# A nanobody against the reductase component of 4-nitrophenol 4-monooxygenase/4-nitrocatechol 2-monooxygenase

The target is the reductase component of 4-nitrophenol 4-monooxygenase/4-nitrocatechol 2-monooxygenase from Actinomycetes; the sequence shown may be one domain of it. The binder is a nanobody, numbered sequentially along its chain.

Target sequence: MVDEQAFRDLMAGVCAPVTIVTTSADGPHGTTVSAFASLSLRPPMVTVALDRSSGLLARILRTGRFGVNILGSGQAETALAFARRGDRFASVAWYTDQGLPRLAEAPGFLACDLARPVDGGDHLLLLGTVRAVRSRTAAPLVYGNRIFGTHSGFADRPRRPIDDLISACSR

Starting binder sequence: EVKLVESGGGLVQPGGSLRLSCAASGSIPGPFIMGWYRQTPGKQRDLVADIISNGRAKYGDSVKGRFTISRDNTKNTVYLQMNSLKPEDTAVYYCYGELTERNKYWGQGTQVTVSS

This is the structural model for those sequences.
Amino acid sequence: MVDEQAFRDLMAGVCAPVTIVTTSADGPHGTTVSAFASLSLRPPMVTVALDRSSGLLARILRTGRFGVNILGSGQAETALAFARRGDRFASVAWYTDQGLPRLAEAPGFLACDLARPVDGGDHLLLLGTVRAVRSRTAAPLVYGNRIFGTHSGFADRPRRPIDDLISACSR
Amino acid sequence: EVKLVESGGGLVQPGGSLRLSCAASGSIPGPFIMGWYRQTPGKQRDLVADIISNGRAKYGDSVKGRFTISRDNTKNTVYLQMNSLKPEDTAVYYCYGELTERNKYWGQGTQVTVSS
């Protein structure tokens, strides 16, 4: 048996992207999700995992569609707001794109059709077929060790040849 | 637990039409995939049509162009409009629902008979 605390401690150190997953079901709905990954190029697909008890999950299963808003490094407060109950959309600029709520300041957005929900223990893994991509260059928001940050290639630091070489080699 | 209740089967002459409906009740939201399979005696159930919550539909080859599946997500109800019916469409039609590979549901079936 795997010790639950040992598992949680390890995973706390694993860095993840930060997204707001959205759908439109009699108004906008959204929740902060770090369990996001690309899945396929042909066809273009992504995955998001949502807790089985999530109200957003129930709405996505009904609508069959979801948006993924990929947050930039300055959007930690947005990520916190969408992780909590409240009037999340009242405090951010957003609009409809491809019939889905899109956060105006998020540097990335994917419009997805739900292709398949897959059992994943206490979560469902949603396979999404990507129908539209919107993007601009920006430092990403990353969550790891229970703090928000960004990718080391975007971190604000003095530029020196040794630092850049070390960053390149770590890939 | 999801329960599926079919209606609309019956006897019809070749070239005629029928409309089947199936309502899902129980857990909310309803199944992600809803649709219809049909079975003749001694054969496996074959896909007639299915539809996912966003409205994308899939049809068996023998019914394309003649049958139309539609879905009302607010009522968790799926409909099958069957036009230009042929004797070979005679079968028991089963409503089908699926949330995941582990959560599949079947109705009790409704007889459709196309008599020449």
């Amino acid at each position: 048996m795997v010790d639950e605390q040992a598992f949680r401690d390890l995973m706390a150190g694993v860095c993840a992207p930060v997204t707001i997953v959205t759908t439109s079901a009699d108004g906008p709905h959204g929740t902060t999700v770090s369990a996001f990954a690309s899945l396929s190029l042909r066809p273009p697909m992504v995955t998001v995992a949502l807790d089985r008890s999530s109200g957003l999950l129930a709405r996505i299963l009904r609508t069959g569609r979801f948006g993924v808003n990929i947050l930039g490094s300055g959007q930690a407060e947005t990520a916190l707001a969408f992780a909590r109950r409240g009037d999340r959309f009242a405090s951010v600029a957003w609009y409809t794109d491809q019939g889905l709520p899109r956060l105006a300041e998020a540097p990335g957005f994917l419009a997805c059709d739900l292709a398949r929900p897959v059992d994943g223990g206490d979560h469902l893994l949603l396979l999404g077929t990507v129908r539209a991509v919107r993007s601009r260059t920006a430092a990403p928001l990353v969550y790891g060790n229970r703090i928000f940050g960004t990718h080391s290639g975007f971190a604000d630091r003095p530029r020196r040849p040794i630092d850049d070489l070390i960053s390149a080699c770590s890939r | 637990e999801v329960k599926l209740v079919e209606s609309g089967g019956g006897l019809v002459q070749p070239g005629g039409s029928l409309r089947l409906s199936c309502a899902a009740s129980g857990s909310i939201p309803g199944p992600f995939i809803m649709g219809w399979y049909r079975q003749t005696p001694g054969k496996q159930r074959d896909l007639v049509a299915d539809i996912i919550s966003n409205g994308r539909a899939k049809y068996g080859d023998s019914v394309k162009g003649r049958f139309t599946i539609s879905r009302d997500n607010t009522k968790n109800t799926v409909y099958l409009q069957m036009n230009s019916l042929k004797p070979e469409d005679t079968a028991v039609y089963y409503c089908y629902g699926e949330l995941t590979e582990r959560n599949k549901y079947w109705g009790q079936g409704t007889q459709v008979t196309v008599s020449s």

Every structure and every outcome below is computed; no affinity has been measured.

## Step 1: F32D, S53L, R56G and R102K

Computed F32D, S53L, R56G and R102K against the starting design: strongly negative for predicted binding. The start remains the current lead.

In the lead, the binder's Phe32 (CDR1) lies against Leu114 and Pro117 on a target strand. Ser53 (CDR2) reaches the helix, where its side chain hydrogen-bonds to the backbone of Leu61 and touches Arg62. Arg56 (CDR2) forms a salt bridge with the target's Asp113, though it also sits near Arg131, a like charge. Arg102 (CDR3) rests on Asp119.

With all four edits in place, the model no longer settles on a reliable docked arrangement, so there are no new contacts to read. A likely contributor is the charge that Asp32 brings to a greasy contact, but the four edits cannot be separated.

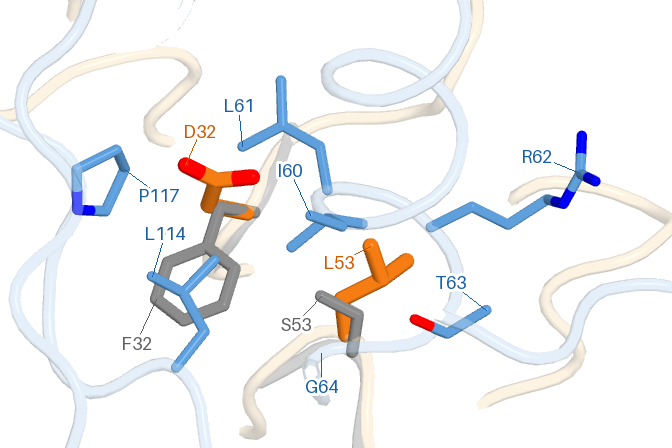
Close-up of F32D and S53L, with the old side chains in gray, the new ones in orange and target residues including Leu61, Arg62, Leu114 and Pro117 in blue. Here and below, any dashes link polar atoms that lie close in one sampled model; only those that persist from model to model count as bonds in the text.

## Step 2: T100N

Under T100N, predicted affinity for the target goes down, and by a large margin. The lead is unchanged.

Thr100 sits in CDR3. In the lead it touches the target's Pro117, Val118 and Asp119, and it also hydrogen-bonds to Asp119. The Asn100 variant has no dependable predicted pose. Asparagine can still hydrogen-bond but lacks threonine's methyl group, so a poorer fit against Pro117 and Val118 is a reasonable inference. As a single edit, this one does isolate the position.

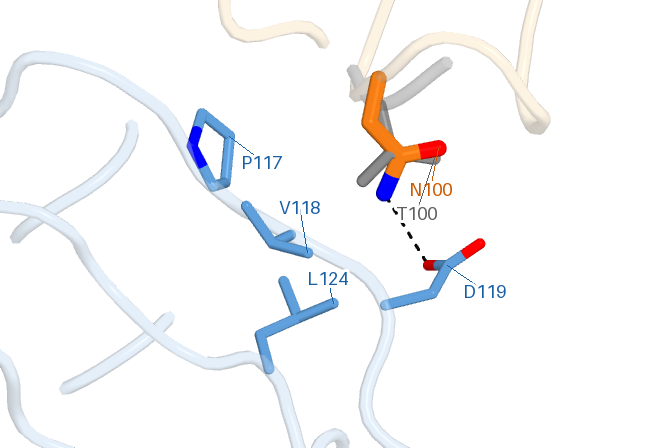
Close-up of T100N beside the target's Pro117, Val118, Asp119 and Leu124.

## Step 3: P29L

With P29L, this binder is predicted to grip the target far better. Leu29 is carried forward in the new current lead.

Position 29 is in CDR1, facing the target's helix. Pro29 touches Ala58 and Leu61. Leu29 keeps both and adds Leu57, along with Arg52 in the neighboring loop. The probable reason is simple: a longer, flexible hydrophobic side chain covers more of a largely hydrophobic patch.

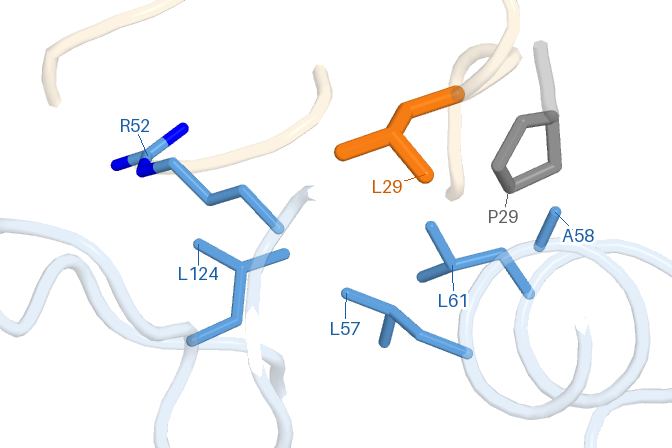
Close-up of P29L beside the target's Arg52, Leu57, Ala58 and Leu61.

## Step 4: F32N, N54G, T100V and N103I

The variant carrying F32N, N54G, T100V and N103I loses a great deal of affinity in the prediction. The lead with Leu29 stays.

Phe32 now touches the target's Ala115 as well as Leu114 and Pro117. Asn54 (CDR2) lies against Gly64, Thr100 holds its place on Pro117, Val118 and Asp119, and Asn103 (CDR3) only brushes Arg52 and Asp119. None of these contacts can be traced in the variant, whose pose is unreliable.

Val100 keeps a branched shape but has no hydroxyl to bond with Asp119, while Asn32 puts a polar group where an aromatic ring had been. Either may contribute; the combined test cannot say which.

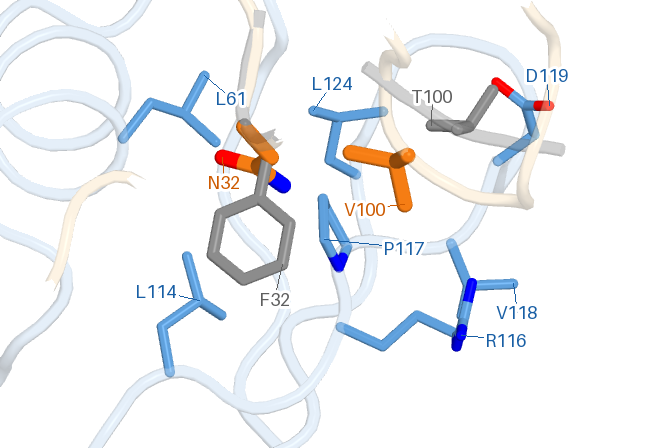
Close-up of F32N and T100V beside target residues including Leu114, Pro117, Val118 and Asp119.

## Step 5: I28P, G30P, L99I and N103E

For the variant with I28P, G30P, L99I and N103E, predicted affinity is plainly higher than the current lead's. All four edits are carried forward.

Position 28 (CDR1) changes little, with either residue just grazing the target's Ala58. Next to it, Gly30 makes only a marginal contact with Leu61, whereas Pro30 touches Ala58, Leu61 and Arg62. In CDR3, Ile99 has a looser hold on Leu61 and Leu124 than Leu99 did, and grazes Pro117. Glu103 gains a salt bridge with the target's Arg52, at the price of sitting near the like-charged Asp119. Thr100 picks up Leu124 but loses its hydrogen bond to Asp119.

The added contacts at Pro30 and the new charge pair at Glu103 are the likeliest sources of the gain, though this step alone cannot divide the credit.

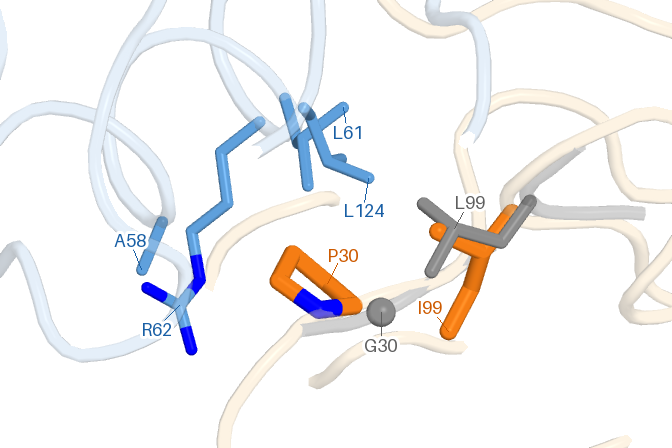
Close-up of L99I and G30P beside the target's Ala58, Leu61, Arg62 and Leu124.

## Step 6: S53E

Here S53E is examined alone. Predicted binding to the target is severely diminished by it, and Ser53 stays in the lead.

Ser53's side chain hydrogen-bonds to the backbone of the target's Leu61. Glu53 gives that up and lies against Gly64 instead. Elsewhere, Glu101 gains a salt bridge with Arg116, but Phe32 loses Ala115 and Thr100 loses Leu124. The inference is that a longer, charged side chain does not suit a spot where a small hydroxyl fits, and the new salt bridge does not make up for it.

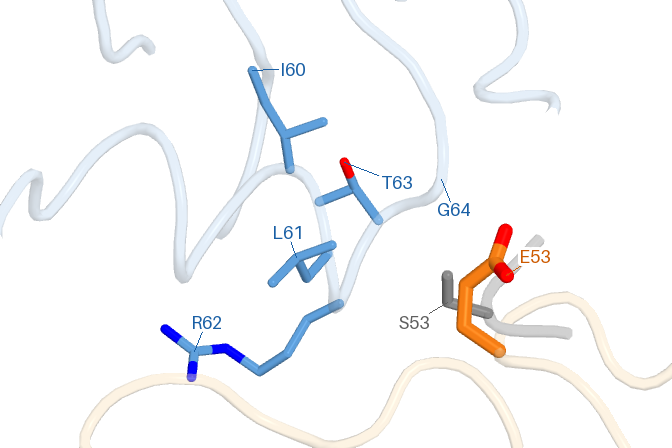
Close-up of S53E beside target residues including Leu61, Arg62 and Gly64.

## Step 7: L29F

Computed L29F against the current lead: strongly negative for predicted binding. Leu29 is kept.

Phe29 still touches the target's Ala58 and Leu61 but loses Arg52 and Leu57, the two contacts that Leu29 had added. Neighboring Pro30 also lets go of Ala58, while Phe32 gains Arg116. Both side chains are hydrophobic, so the difference probably lies in shape: the rigid, bulkier ring seems to fit this patch less well.

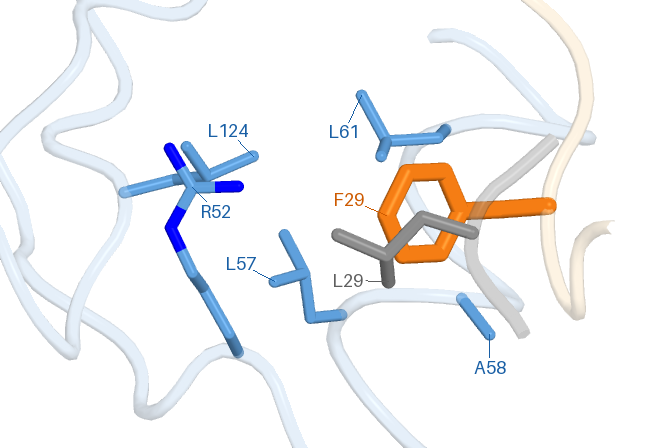
Close-up of L29F beside the target's Arg52, Leu57, Ala58 and Leu61.

## Step 8: R56I

Under R56I, predicted affinity for the target holds steady. The edit is not carried forward, so Arg56 remains.

Arg56 paired with Asp113 in the starting design, but in the current lead it has no steady contact with the target, and neither does Ile56. With nothing to lose at this point, a neutral result is unsurprising.

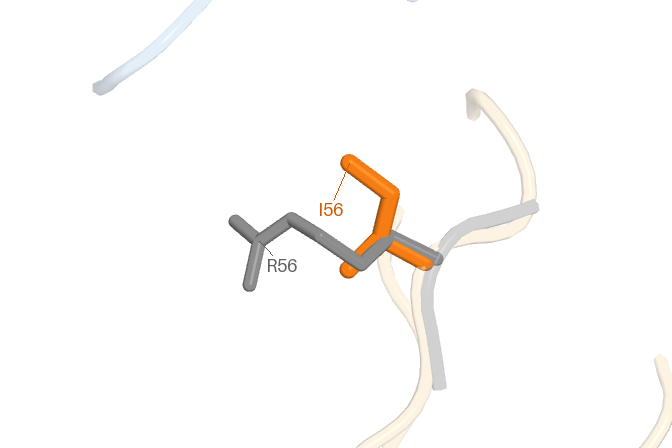
Close-up of R56I, with no target residue close enough to be drawn.

## Step 9: L29S, P30F, S53E and T100Q

With L29S, P30F, S53E and T100Q, this binder is predicted to grip the target far worse. The lead is unchanged.

The edits fall on four contact positions at once: Leu29 and Pro30 against the helix, Ser53 at the backbone of Leu61, and Thr100 on Pro117, Val118, Asp119 and Leu124. No trustworthy pose emerges. S53E is already unfavorable by itself in the predictions, and Ser29 offers little hydrophobic surface, but the shares of the other three edits remain unknown.

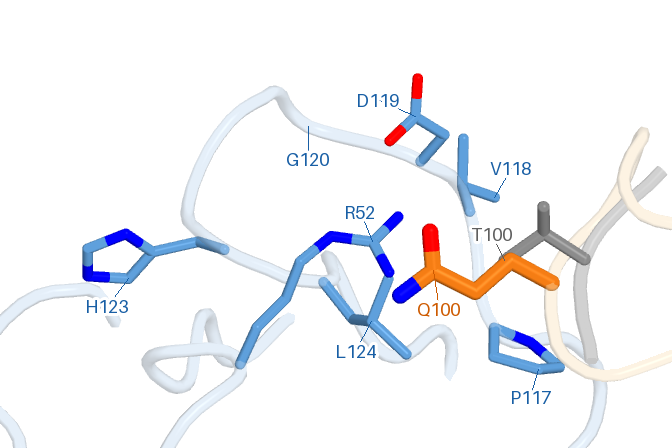
Close-up of T100Q beside target residues including Pro117, Val118, Asp119 and Leu124.

## Step 10: P30W

The P30W variant of the binder loses affinity in the prediction, plainly though not drastically. Pro30 stays.

Trp30 keeps contact with the target's Arg62 but loses Ala58 and Leu61, and Leu29 beside it loses Arg52. A side chain this large is probably too bulky to sit close to the helix in the way proline does.

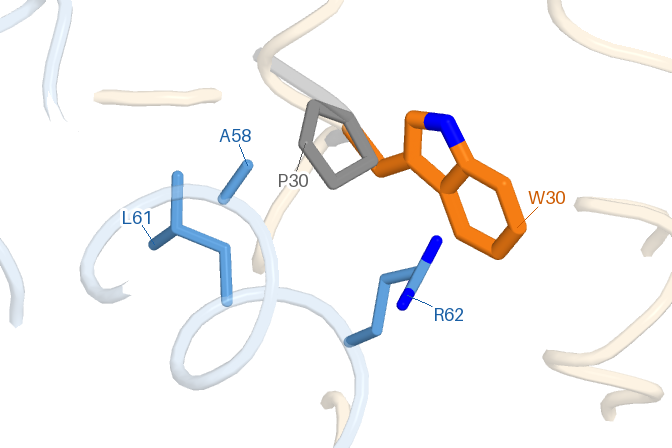
Close-up of P30W beside the target's Ala58, Leu61 and Arg62.

## Step 11: I52T

For the I52T variant, predicted affinity is plainly higher than the current lead's, and Thr52 is carried forward.

Position 52 is in CDR2, and neither Ile52 nor Thr52 steadily touches the target. The changes appear next door. Ser53 adds a side-chain hydrogen bond to the backbone of Gly64 while keeping the one to Leu61, and Asn54 gains side-chain hydrogen bonds to the backbone of Gly64 and Leu114. The effect therefore looks indirect, perhaps through a small shift of the loop, but the contacts do not show how it arises.

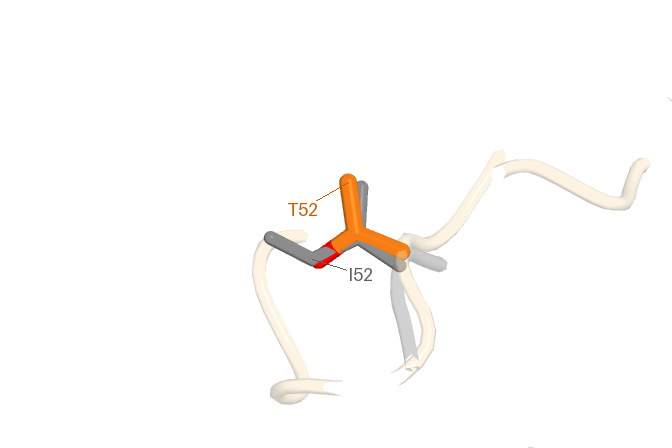
Close-up of I52T, with no target residue close enough to be drawn.

## Step 12: E103N

Here E103N is examined. Predicted binding to the target is essentially unaffected by it, and the lead keeps Glu103.

Asn103 gives up the salt bridge with the target's Arg52, leaving only faint contact with Arg52 and Asp119. It also removes a negative charge from beside Asp119, and Thr100 regains its hydrogen bond there. These losses and gains plausibly cancel.

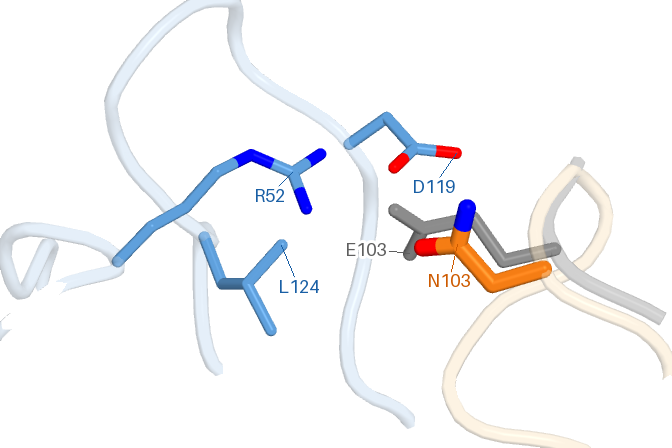
Close-up of E103N beside the target's Arg52, Asp119 and Leu124.

## Step 13: F32L, N54S, E101T and E103D

Computed F32L, N54S, E101T and E103D against the current lead: strongly negative for predicted binding. The lead stands.

Before the edits, Phe32 covers Leu114, Ala115 and Pro117, Asn54 bonds to the backbone of Gly64 and Leu114, Glu101 is only loosely near Arg116, and Glu103 pairs with Arg52. Afterwards the pose is too uncertain to interpret. Leu32 is still hydrophobic but lacks the aromatic ring, and Ser54 is shorter than asparagine. Both are possible causes, and neither is isolated.

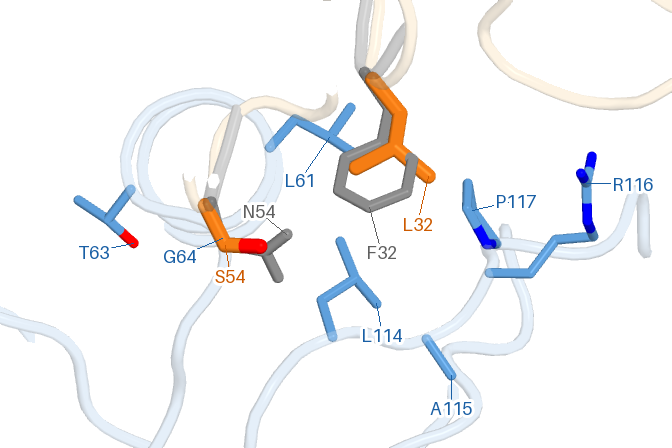
Close-up of F32L and N54S beside target residues including Gly64, Leu114, Ala115 and Pro117.

## Step 14: F32M, S53Q, N54Q and T100M

Under F32M, S53Q, N54Q and T100M, predicted affinity goes down sharply. The lead is unchanged.

Gln53 and Gln54 can still hydrogen-bond, but both are longer than the residues they replace, at positions where Ser53 and Asn54 already reach the target's backbone. Met32 lacks an aromatic ring, and Met100 lacks a hydroxyl. The binding mode is lost in the model, and the blame cannot be apportioned.

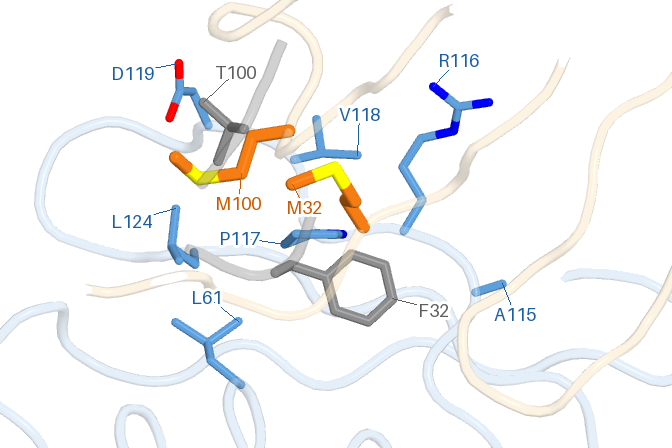
Close-up of T100M and F32M beside target residues including Ala115, Pro117, Val118 and Asp119.

## Step 15: P30G

With P30G, this binder is predicted to grip the target far worse. Pro30 is retained.

This restores the glycine of the starting design, now in the context of the later edits. Pro30's contacts with Ala58, Leu61 and Arg62 have no counterpart, because no dependable pose remains. Glycine has no side chain to offer and is more flexible, which probably explains the drop. It also shows that Pro30, one of four edits in step 5, matters in its own right to the current lead.

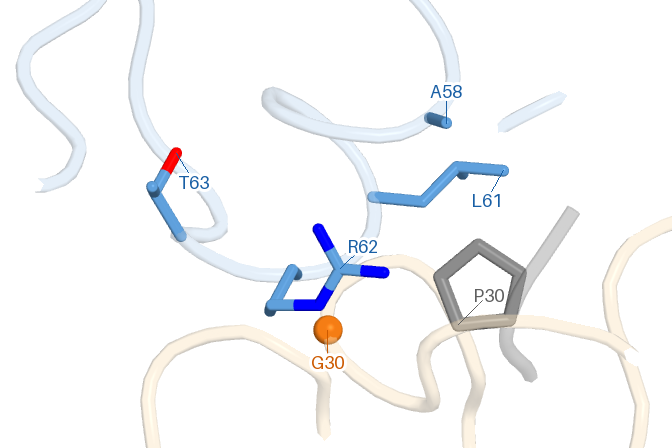
Close-up of P30G beside the target's Ala58, Leu61, Arg62 and Thr63.

## The final design

The best design overall is the lead from step 11, which combines I28P, P29L, G30P, I52T, L99I and N103E. Its predicted binding is far better than the start's.

Final binder sequence: EVKLVESGGGLVQPGGSLRLSCAASGSPLPPFIMGWYRQTPGKQRDLVADITSNGRAKYGDSVKGRFTISRDNTKNTVYLQMNSLKPEDTAVYYCYGEITEREKYWGQGTQVTVSS

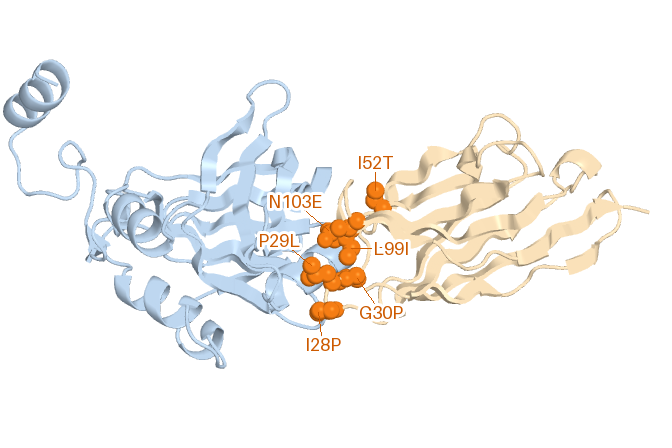
The whole final complex, with the target in pale blue, the binder in pale orange and the side chains that differ from the start as orange spheres.

## What this target wants from a binder

The predictions favor a binder that covers the helix around Leu57 to Arg62 with compact hydrophobic groups, and the strands around Leu114 to Leu124 with an aromatic ring and a threonine.

At position 29, they favor leucine over proline or phenylalanine. At position 30, proline does better than glycine, which has too little to offer, or tryptophan, which seems too large. Position 53 favors a small hydroxyl side chain that reaches the backbone of Leu61 and Gly64; glutamate there is clearly unfavorable, and leucine and glutamine appear only in failing combinations.

At position 100, threonine offers both a methyl and a hydroxyl group. Asparagine fails alone, while valine, glutamine and methionine fail only alongside other edits. Phe32 and Asn54 look worth keeping, since every combination that replaces either one does badly, but neither has been tested alone.

Other positions are more forgiving or less clear. Position 103 tolerates glutamate or asparagine. Arg56 can become isoleucine with little predicted cost, at least before I52T; in the final model its side chain hydrogen-bonds to the backbone of Leu114 and Ala115, and it has not been retested there. Thr52 helps without touching the target, a reminder that residues behind the interface can matter.

What the predictions advise against is charge at position 53, bulky aromatics at positions 29 and 30, and changing several contact residues at once.